A binder for this site on the ATP synthase epsilon chain from Rickettsiales faces a chemically mixed surface. Its strands, loops and helical residues place nonpolar groups among hydroxyls and charges of both signs, and any polar group that gives up its water needs a new partner. The binder here is a 122-residue nanobody. All structures and binding changes described are predictions of a computational model, not experimental observations.

Target sequence: MSNTILVKIILPAQMILETEADMVNIPGSDGMFGVLPGHAKLTSGIDIGVITLVSRDFEQRYFVYGGVAQVTGEELNIITEFAVDLDKTNKVNVLDNITNLKSDLSDEEVGSVEANIIAGQIERYETLLKFI

Starting nanobody sequence: QVQLQESGGGLVQAGGSLRLSCAASGTDISRGINGWYRQAPGKERELVASIFSDGSTNYADSVKGRFTISRDNAKNTVYLQMNSLKPEDTAVYYCAVVSFTDGRRGRAYLYWGQGTQVTVSS

Computed backbone of the complex, before any changes:
């Protein structure tokens, strides 16, 4: 049994993280749970919240806007539509993103597919603000 | 209540095609992540394909180029088109949906259908 679990965070267009961790705390739909190497296999919904990857001397924290956690022995796959590294963002950056998205939305026809996609992204960033 | 009903499975010869459907009720599938999973006897349930709210998709390497996930938002239905089927594709296929149906912000639930059998004979 290895000493680490391979963690992947998978977004619609890309995988934004592939790293090893000693343990991962996940806001599961039935409550917070930790994943360690050799954890039982499961697939669980993920609430809006913070995933914490614990390594020997530090933690990495990712905000996720819901998703699915799939534990497959030595791997943990997190499939989500929105994930942000909390150590690489701040409130100013998030507010700037929201401002830019609101400008983009104003250029779209109300009710269009593009308008709905942009509005969803604004909601995700506005929710993120509550965690920083 | 969220309900997912799969259909379209069956017995098919290797190289053949099947189209699976997953009709959803009690949730709006356009607002979340939809997926197809499969489980062969004695094996773990594995992700086959995902479709996201913006329409983008992701596939397991073992099916890439052969399977296509799609969604009809007006019918609240997710599809899996399976071409060039191989005996190793034999499994029960499950539709899955992540939904915020309890009305609470931040609570997400993963719902499963009952599964549909796909059997690919050599």
């Amino acid at each position: 049994m290895s000493n680490t679990i391979l963690v992947k965070i998978i977004l619609p267009a890309q995988m934004i993280l592939e790293t090893e961790a000693d343990m991962v705390n996940i806001p599961g739909s039935d409550g917070m749970f930790g994943v360690l190497p050799g954890h039982a296999k499961l697939t669980s919904g993920i609430d809006i919240g913070v995933i914490t990857l614990v390594s020997r001397d530090f933690e990495q924290r990712y905000f996720v806007y819901g998703g699915v956690a799939q534990v497959t022995g030595e791997e943990l796959n997190i499939i989500t539509e929105f994930a942000v590294d909390l150590d690489k963002t701040n409130k100013v950056n998030v507010l700037d993103n929201i401002t830019n998205l609101k400008s983009d939305l104003s250029d779209e026809e109300v009710g269009s597919v593009e308008a709905n996609i942009i509005a969803g992204q604004i909601e995700r960033y506005e929710t993120l603000l509550k965690f920083i | 209540q969220v309900q997912l009903q799969e259909s379209g499975g069956g017995l098919v010869q290797a190289g053949g095609s099947l189209r699976l459907s997953c009709a959803a009720s009690g949730t709006d599938i356009s607002r979340g992540i939809n997926g197809w999973y499969r489980q062969a006897p004695g094996k773990e349930r594995e992700l086959v394909a995902s479709i996201f709210s913006d329409g983008s998709t992701n596939y397991a390497d073992s099916v890439k180029g052969r399977f296509t996930i799609s969604r009809d938002n007006a019918k609240n239905t997710v599809y899996l088109q399976m071409n060039s089927l191989k005996p190793e594709d034999t499994a029960v296929y499950y539709c899955a949906v992540v939904s915020f149906t309890d009305g609470r912000r931040g609570r997400a639930y993963l719902y499963w259908g009952q599964g549909t059998q796909v059997t690919v004979s050599s």

Residues are numbered sequentially along each chain, not by an antibody scheme. All mutations are in the nanobody, whose binding loops are CDR1, CDR2 and CDR3.

## Variant 1: p.Phe100Ile/p.Arg104Tyr

Introduced into the starting design, the CDR3 mutations p.Phe100Ile/p.Arg104Tyr boost predicted binding. The starting nanobody cannot be placed reliably on the target, so there are no old contacts to compare. Binder Ile100 now rests against target Ile48, Tyr65 and Gly66, while binder Tyr104 lies against target Lys130 and Phe131 in the helical region. A branched aliphatic group may fit the first patch better than a ring, and tyrosine offers an aromatic face where arginine would bring a positive charge near a lysine. Neither mutation can be credited separately, and both are carried forward.

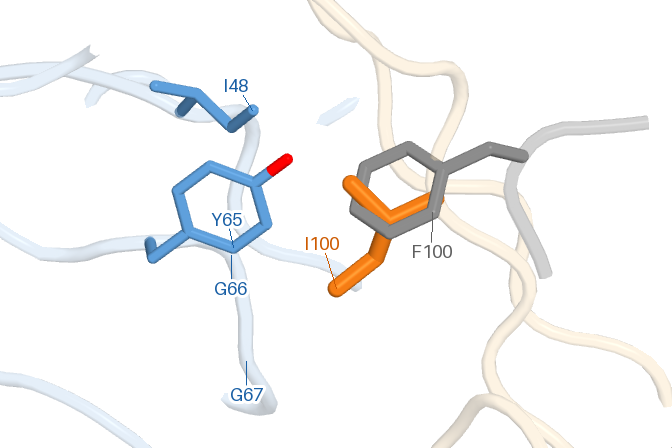
The p.Phe100Ile site, with the old side chain in gray, the new one in orange, and target Ile48, Tyr65, Gly66 and Gly67 in blue. Here and below, any dashes link polar atoms that lie close in one sampled model; only those that persist from model to model count as bonds in the text.

## Variant 2: p.Ser53Pro/p.Gly103Asp

The p.Ser53Pro/p.Gly103Asp variant is predicted to bind far less strongly than the best design so far. Before mutation, Ser53 in CDR2 hydrogen-bonds to target Glu81 and Arg124, with a backbone bond to Glu81 as well, and Gly103 in CDR3 grazes target Ile48. Afterwards, no dependable complex emerges. Proline has neither a hydroxyl nor an amide hydrogen, and aspartate adds bulk and charge where there was no side chain, so either could be responsible. Both are discarded.

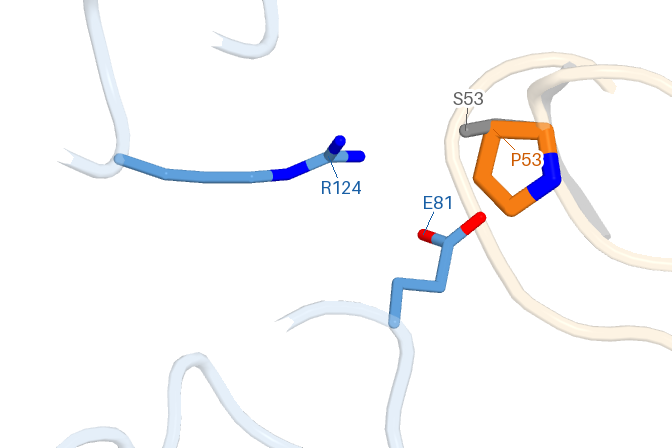
The p.Ser53Pro mutation laid onto the earlier design's pose, with target Glu81 and Arg124.

## Variant 3: p.Arg107Ser

In CDR3, p.Arg107Ser pushes predicted binding downward. Binder Arg107 lies against target Asp47, which the shorter serine scarcely reaches. Binder Tyr109 gains a contact with target Ser29, but binder Ile100 loses its contact with target Ile48. A long, positive side chain probably suits the acidic loop residue better than a small neutral one. Arg107 is retained.

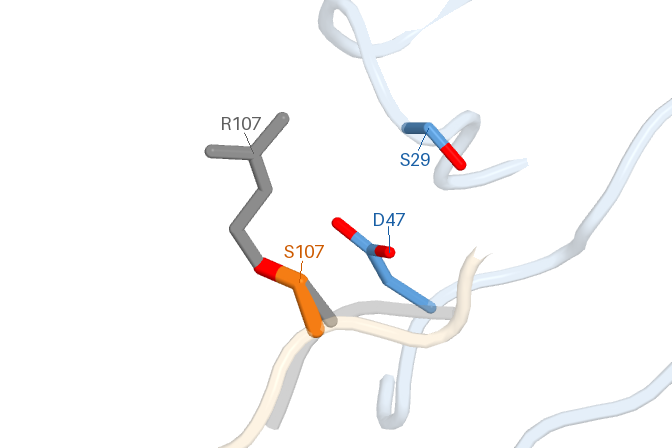
The p.Arg107Ser site with target Ser29 and Asp47.

## Variant 4: p.Asp102Tyr

The p.Asp102Tyr variant is modelled as about as good a binder as the best design so far. Asp102 in CDR3 has no persistent partner at this stage, whereas tyrosine settles against target Tyr65. Binder Gly103 also gains backbone hydrogen bonds to target Tyr65 and Glu123, and binder Arg107 forms a salt bridge with target Asp47. The contacts do not explain why these additions bring no clear benefit. The mutation is not adopted.

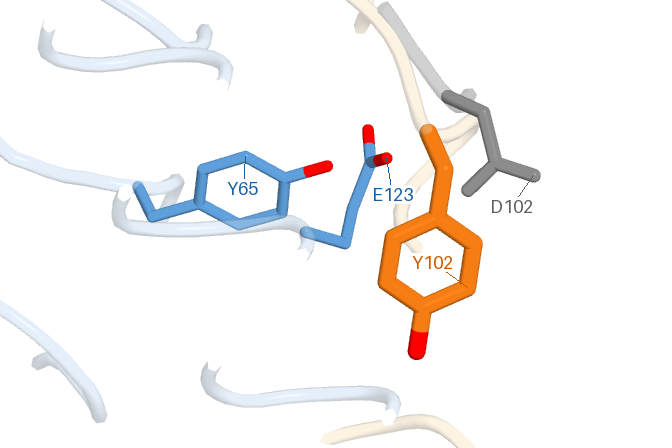
The p.Asp102Tyr site with target Tyr65 and Glu123.

## Variant 5: p.Phe52Met

Swapped into the best design so far, p.Phe52Met severely impairs predicted binding. Phe52 in CDR2 spans target Pro12, Ile79 and Glu81, and with methionine the nanobody has no well-defined position on the target. Both side chains are hydrophobic, which suggests that this patch depends on the particular shape and rigidity of the phenyl ring. Phe52 stays.

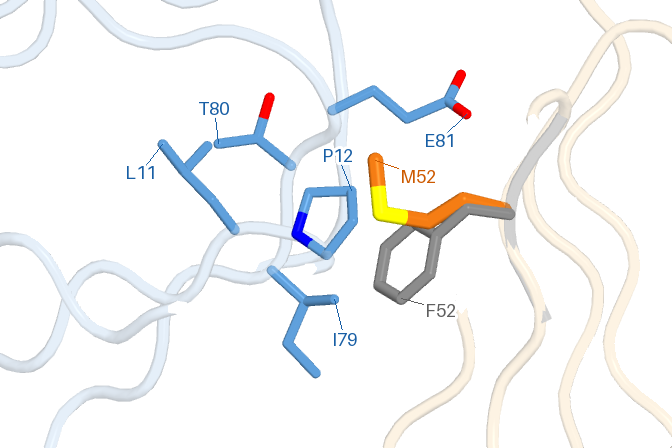
The p.Phe52Met mutation laid onto the earlier design's pose, with target Leu11, Pro12, Ile79, Thr80 and Glu81.

## Variant 6: p.Ser56Asp/p.Leu110Pro

The p.Ser56Asp/p.Leu110Pro variant is expected to bind much less strongly than the best design so far. Ser56 in CDR2 brushes target Pro12, and Leu110 in CDR3 covers target Thr43 and Ser44, but the mutant cannot be placed with confidence. Aspartate may leave an unpaired charge beside a nonpolar ring, while proline may reduce packing and distort the end of CDR3. The two effects cannot be separated, and neither mutation is kept.

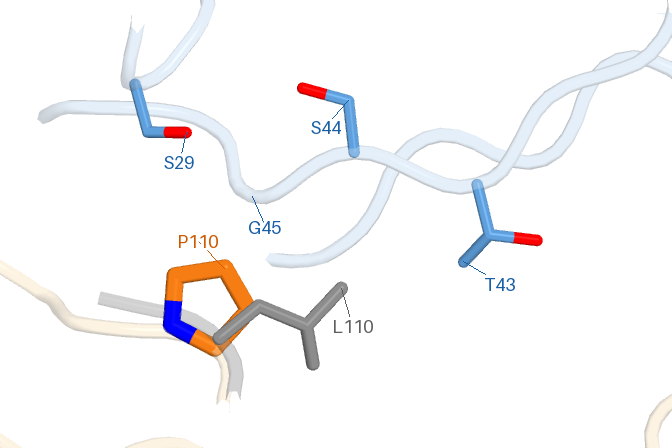
The p.Leu110Pro mutation laid onto the earlier design's pose, with target Ser29, Thr43, Ser44 and Gly45.

## Variant 7: p.Ile33Asn

In CDR1, p.Ile33Asn drives computed binding sharply downward. Binder Ile33 sits against target Thr80 and Glu81, whereas the asparagine variant yields no reliable binding geometry. Asparagine is similar in size but polar, so the loss may reflect poorer nonpolar packing, either against the target or within the nanobody's own loops. Ile33 is retained.

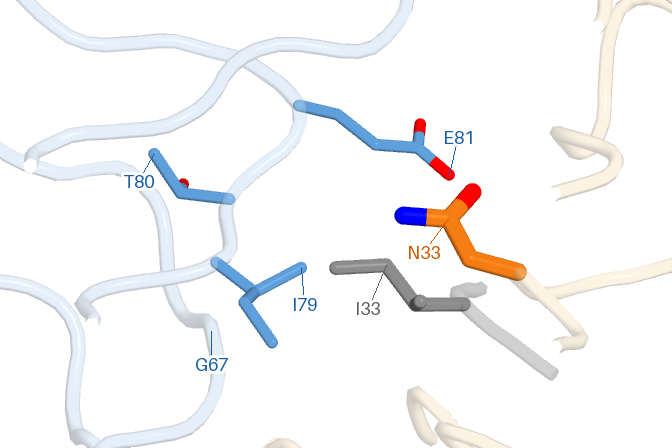
The p.Ile33Asn site with target Gly67, Ile79, Thr80 and Glu81.

## Variant 8: p.Ser53Pro/p.Tyr104Lys

The p.Ser53Pro/p.Tyr104Lys variant is predicted to be a far worse binder than the best design so far. It replaces binder Ser53, which hydrogen-bonds to target Glu81 and Arg124, and binder Tyr104, which leans on target Lys130 and Phe131. The resulting complex is too uncertain for contacts to be assigned. Lysine gives up the ring and could repel target Lys130, but proline, shared with variant 2, might account for the loss by itself. Both mutations are dropped.

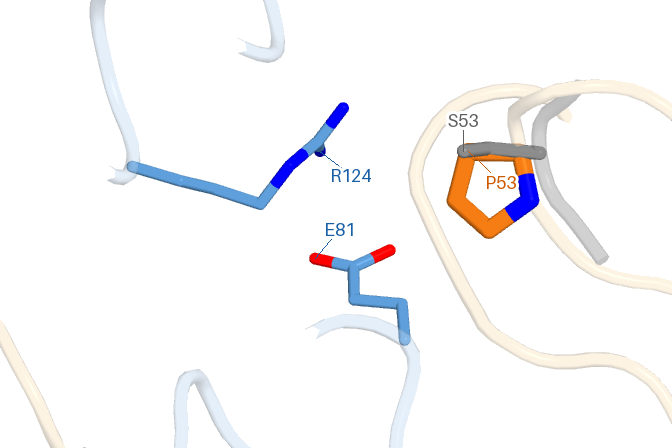
The p.Ser53Pro site with target Glu81 and Arg124.

## Variant 9: p.Ser53Arg

Placed in the best design so far, p.Ser53Arg strengthens predicted binding. Where serine hydrogen-bonds to target Glu81 and Arg124, the new CDR2 arginine forms a salt bridge with Glu81. It also approaches the like charge of target Arg124, a cost that appears to be outweighed.

The interface shifts elsewhere too. Binder Glu44 meets target Thr72, binder Phe52 extends to target Thr80, and binder Asp102 hydrogen-bonds to target Tyr65, while binder Ile33 loses contact with target Thr80 and Glu81. The gain may therefore owe something to this resettling as well as to the ion pair. Arg53 is carried forward.

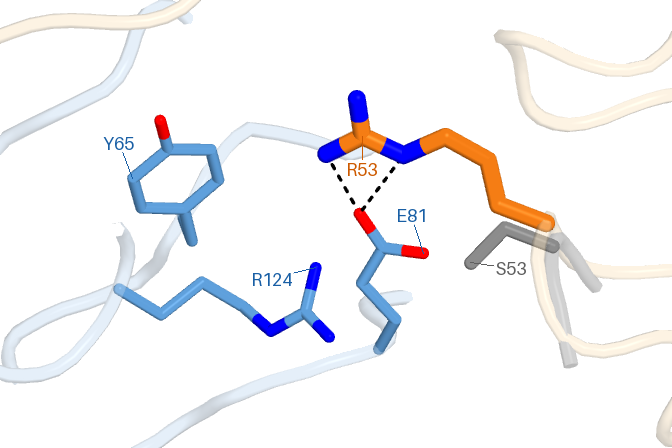
The p.Ser53Arg site with target Tyr65, Glu81 and Arg124.

## Variant 10: p.Ser56Ala/p.Gly103Glu

In the model, the p.Ser56Ala/p.Gly103Glu variant binds far less strongly than the best design so far. Beforehand, binder Ser56 rests on target Pro12, and binder Gly103 makes backbone hydrogen bonds to target Tyr65 and Glu123. The mutant has no trustworthy placement. Glutamate could crowd this close backbone approach and repel target Glu123, although losing the serine hydroxyl may also matter. Neither mutation is kept.

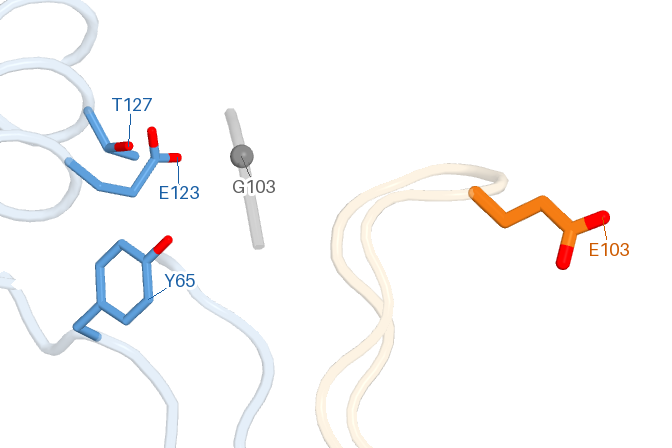
The p.Gly103Glu mutation laid onto the earlier design's pose, with target Tyr65, Glu123 and Thr127.

## Variant 11: p.Val98Thr

At the start of CDR3, p.Val98Thr sends predicted binding steeply downward. Binder Val98 packs against target Val68, whereas threonine only skims target Gly67 and Val68. Binder Ile33 regains target Thr80, but binder Glu44 leaves target Thr72, and target Tyr65 loses both its packing with binder Asp102 and its hydrogen bond to the backbone of binder Gly103. Since threonine essentially exchanges a methyl for a hydroxyl, the likely problem is polarity at a nonpolar contact. Val98 stays.

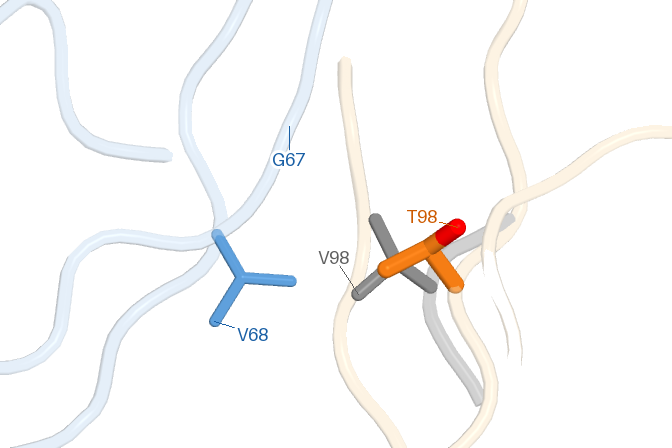
The p.Val98Thr site with target Gly67 and Val68.

## Variant 12: p.Ser56Asp/p.Gly103Asp

The p.Ser56Asp/p.Gly103Asp variant is computed to be a much poorer binder than the best design so far. Binder Ser56 otherwise touches target Pro12, and the backbone of binder Gly103 bonds to target Tyr65 and Glu123. With both aspartates, no convincing complex is obtained. One carboxylate would plausibly face a nonpolar ring and the other an acidic residue, but neither mutation is tested alone. Both are discarded.

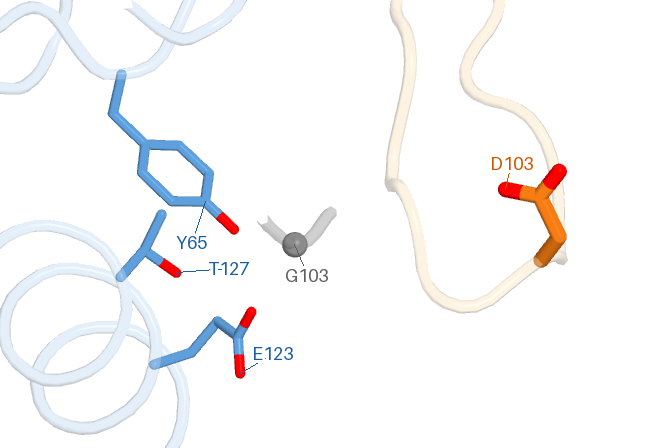
The p.Gly103Asp mutation laid onto the earlier design's pose, with target Tyr65, Glu123 and Thr127.

## Variant 13: p.Gly103His

Introduced into the best design so far, p.Gly103His greatly weakens predicted binding. The arrangement in which binder Gly103 hydrogen-bonds to target Tyr65 and Glu123 gives way to an uncertain one. This variant isolates the position, and because histidine is not acidic, repulsion cannot be the general explanation. A need for glycine's small size or backbone freedom would fit the aspartate, glutamate and histidine variants alike. Gly103 is retained.

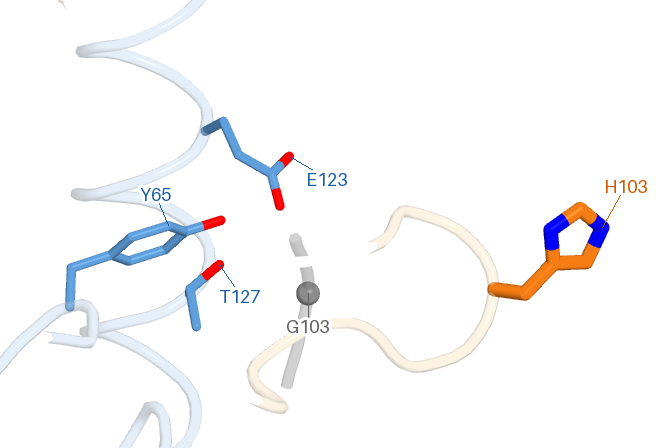
The p.Gly103His mutation laid onto the earlier design's pose, with target Tyr65, Glu123 and Thr127.

## Variant 14: p.Phe52Tyr/p.Leu110Asp

The p.Phe52Tyr/p.Leu110Asp variant is predicted to bind far more weakly than the best design so far. Binder Phe52 covers target Pro12, Ile79, Thr80 and Glu81, and binder Leu110 lies over target Thr43 and Ser44. The mutant's position on the target is unresolved. Both mutations add polarity to packed surfaces, where a hydroxyl or carboxylate may be costly to bury, though their separate shares are unknown. Neither is adopted.

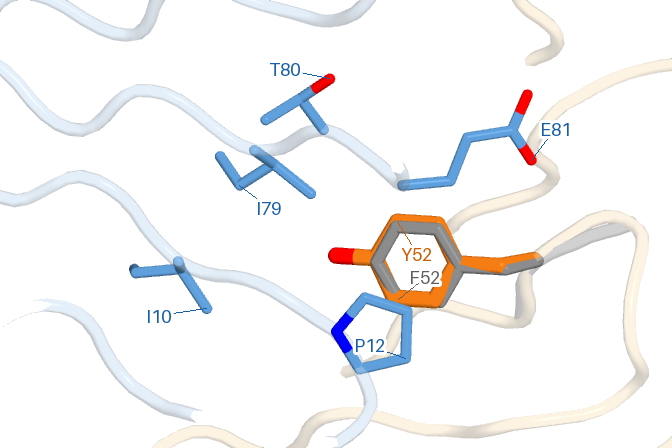
The p.Phe52Tyr mutation laid onto the earlier design's pose, with target Ile10, Pro12, Ile79, Thr80 and Glu81.

## Variant 15: p.Ile29Val/p.Tyr109Ile

The pair p.Ile29Val/p.Tyr109Ile pushes predicted binding upward. Neither position 29 in CDR1 nor position 109 in CDR3 touches the target consistently, before or after mutation, and binder Ala108 loses its packing against target Gly45. The contacts do not explain the gain, although an indirect effect on loop shape is possible. Both mutations are carried forward.

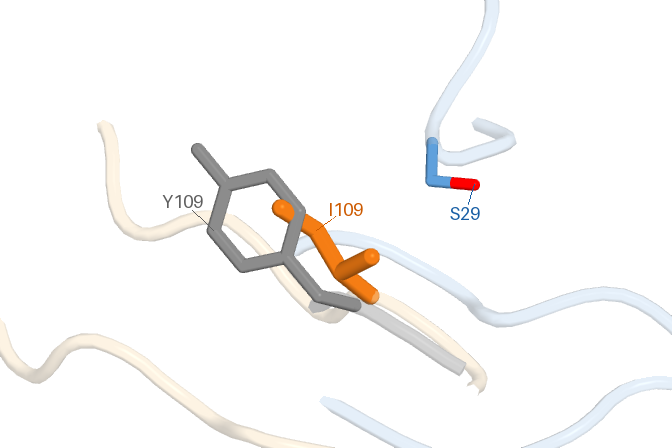
The p.Tyr109Ile site with target Ser29.

## The resulting design

The best design overall is variant 15, which carries p.Ile29Val/p.Ser53Arg/p.Phe100Ile/p.Arg104Tyr/p.Tyr109Ile. It is predicted to bind far better than the starting nanobody, and its interface is modelled with moderate confidence.

Final nanobody sequence: QVQLQESGGGLVQAGGSLRLSCAASGTDVSRGINGWYRQAPGKERELVASIFRDGSTNYADSVKGRFTISRDNAKNTVYLQMNSLKPEDTAVYYCAVVSITDGYRGRAILYWGQGTQVTVSS

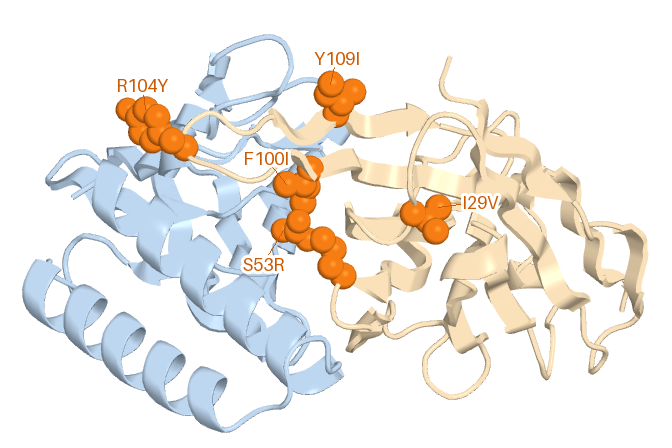
The whole final complex, with the target in pale blue, the binder in pale orange, and side chains that differ from the start as orange spheres.

## What the predictions favor

CDR2 and CDR3 carry most of the modelled interface. In CDR2, the predictions favor phenylalanine at position 52, over target Pro12 and Ile79 to Glu81, and arginine at 53, paired with target Glu81. In CDR3, they favor nonpolar valine at 98 against target Val68, glycine at 103 with its backbone bonded to target Tyr65, and arginine at 107 beside target Asp47.

Evidence from paired mutations alone supports binder Ile100 on target Gly66, binder Tyr104 on target Lys130 and Phe131, binder Leu110 on target Thr43 and Ser44, and binder Ser56 on target Pro12. Binder Ile33 and the Val29/Ile109 pair are also favored, despite lacking steady contacts in the final complex. Framework residues Tyr37, Leu47 and Trp112 add packing, and framework Glu44 forms a salt bridge with target Lys41, but these positions are untested.

The predictions argue against polar replacements at binder positions 33 and 98, methionine at 52, a side chain at 103 and shortening to serine at 107. Less directly, they disfavor proline at 53 or 110, aspartate at 56 or 110, alanine at 56, tyrosine at 52 and lysine at 104. Overall, they favor closely fitted nonpolar packing, an unobstructed glycine in CDR3, and positive side chains beside target Asp47 and Glu81.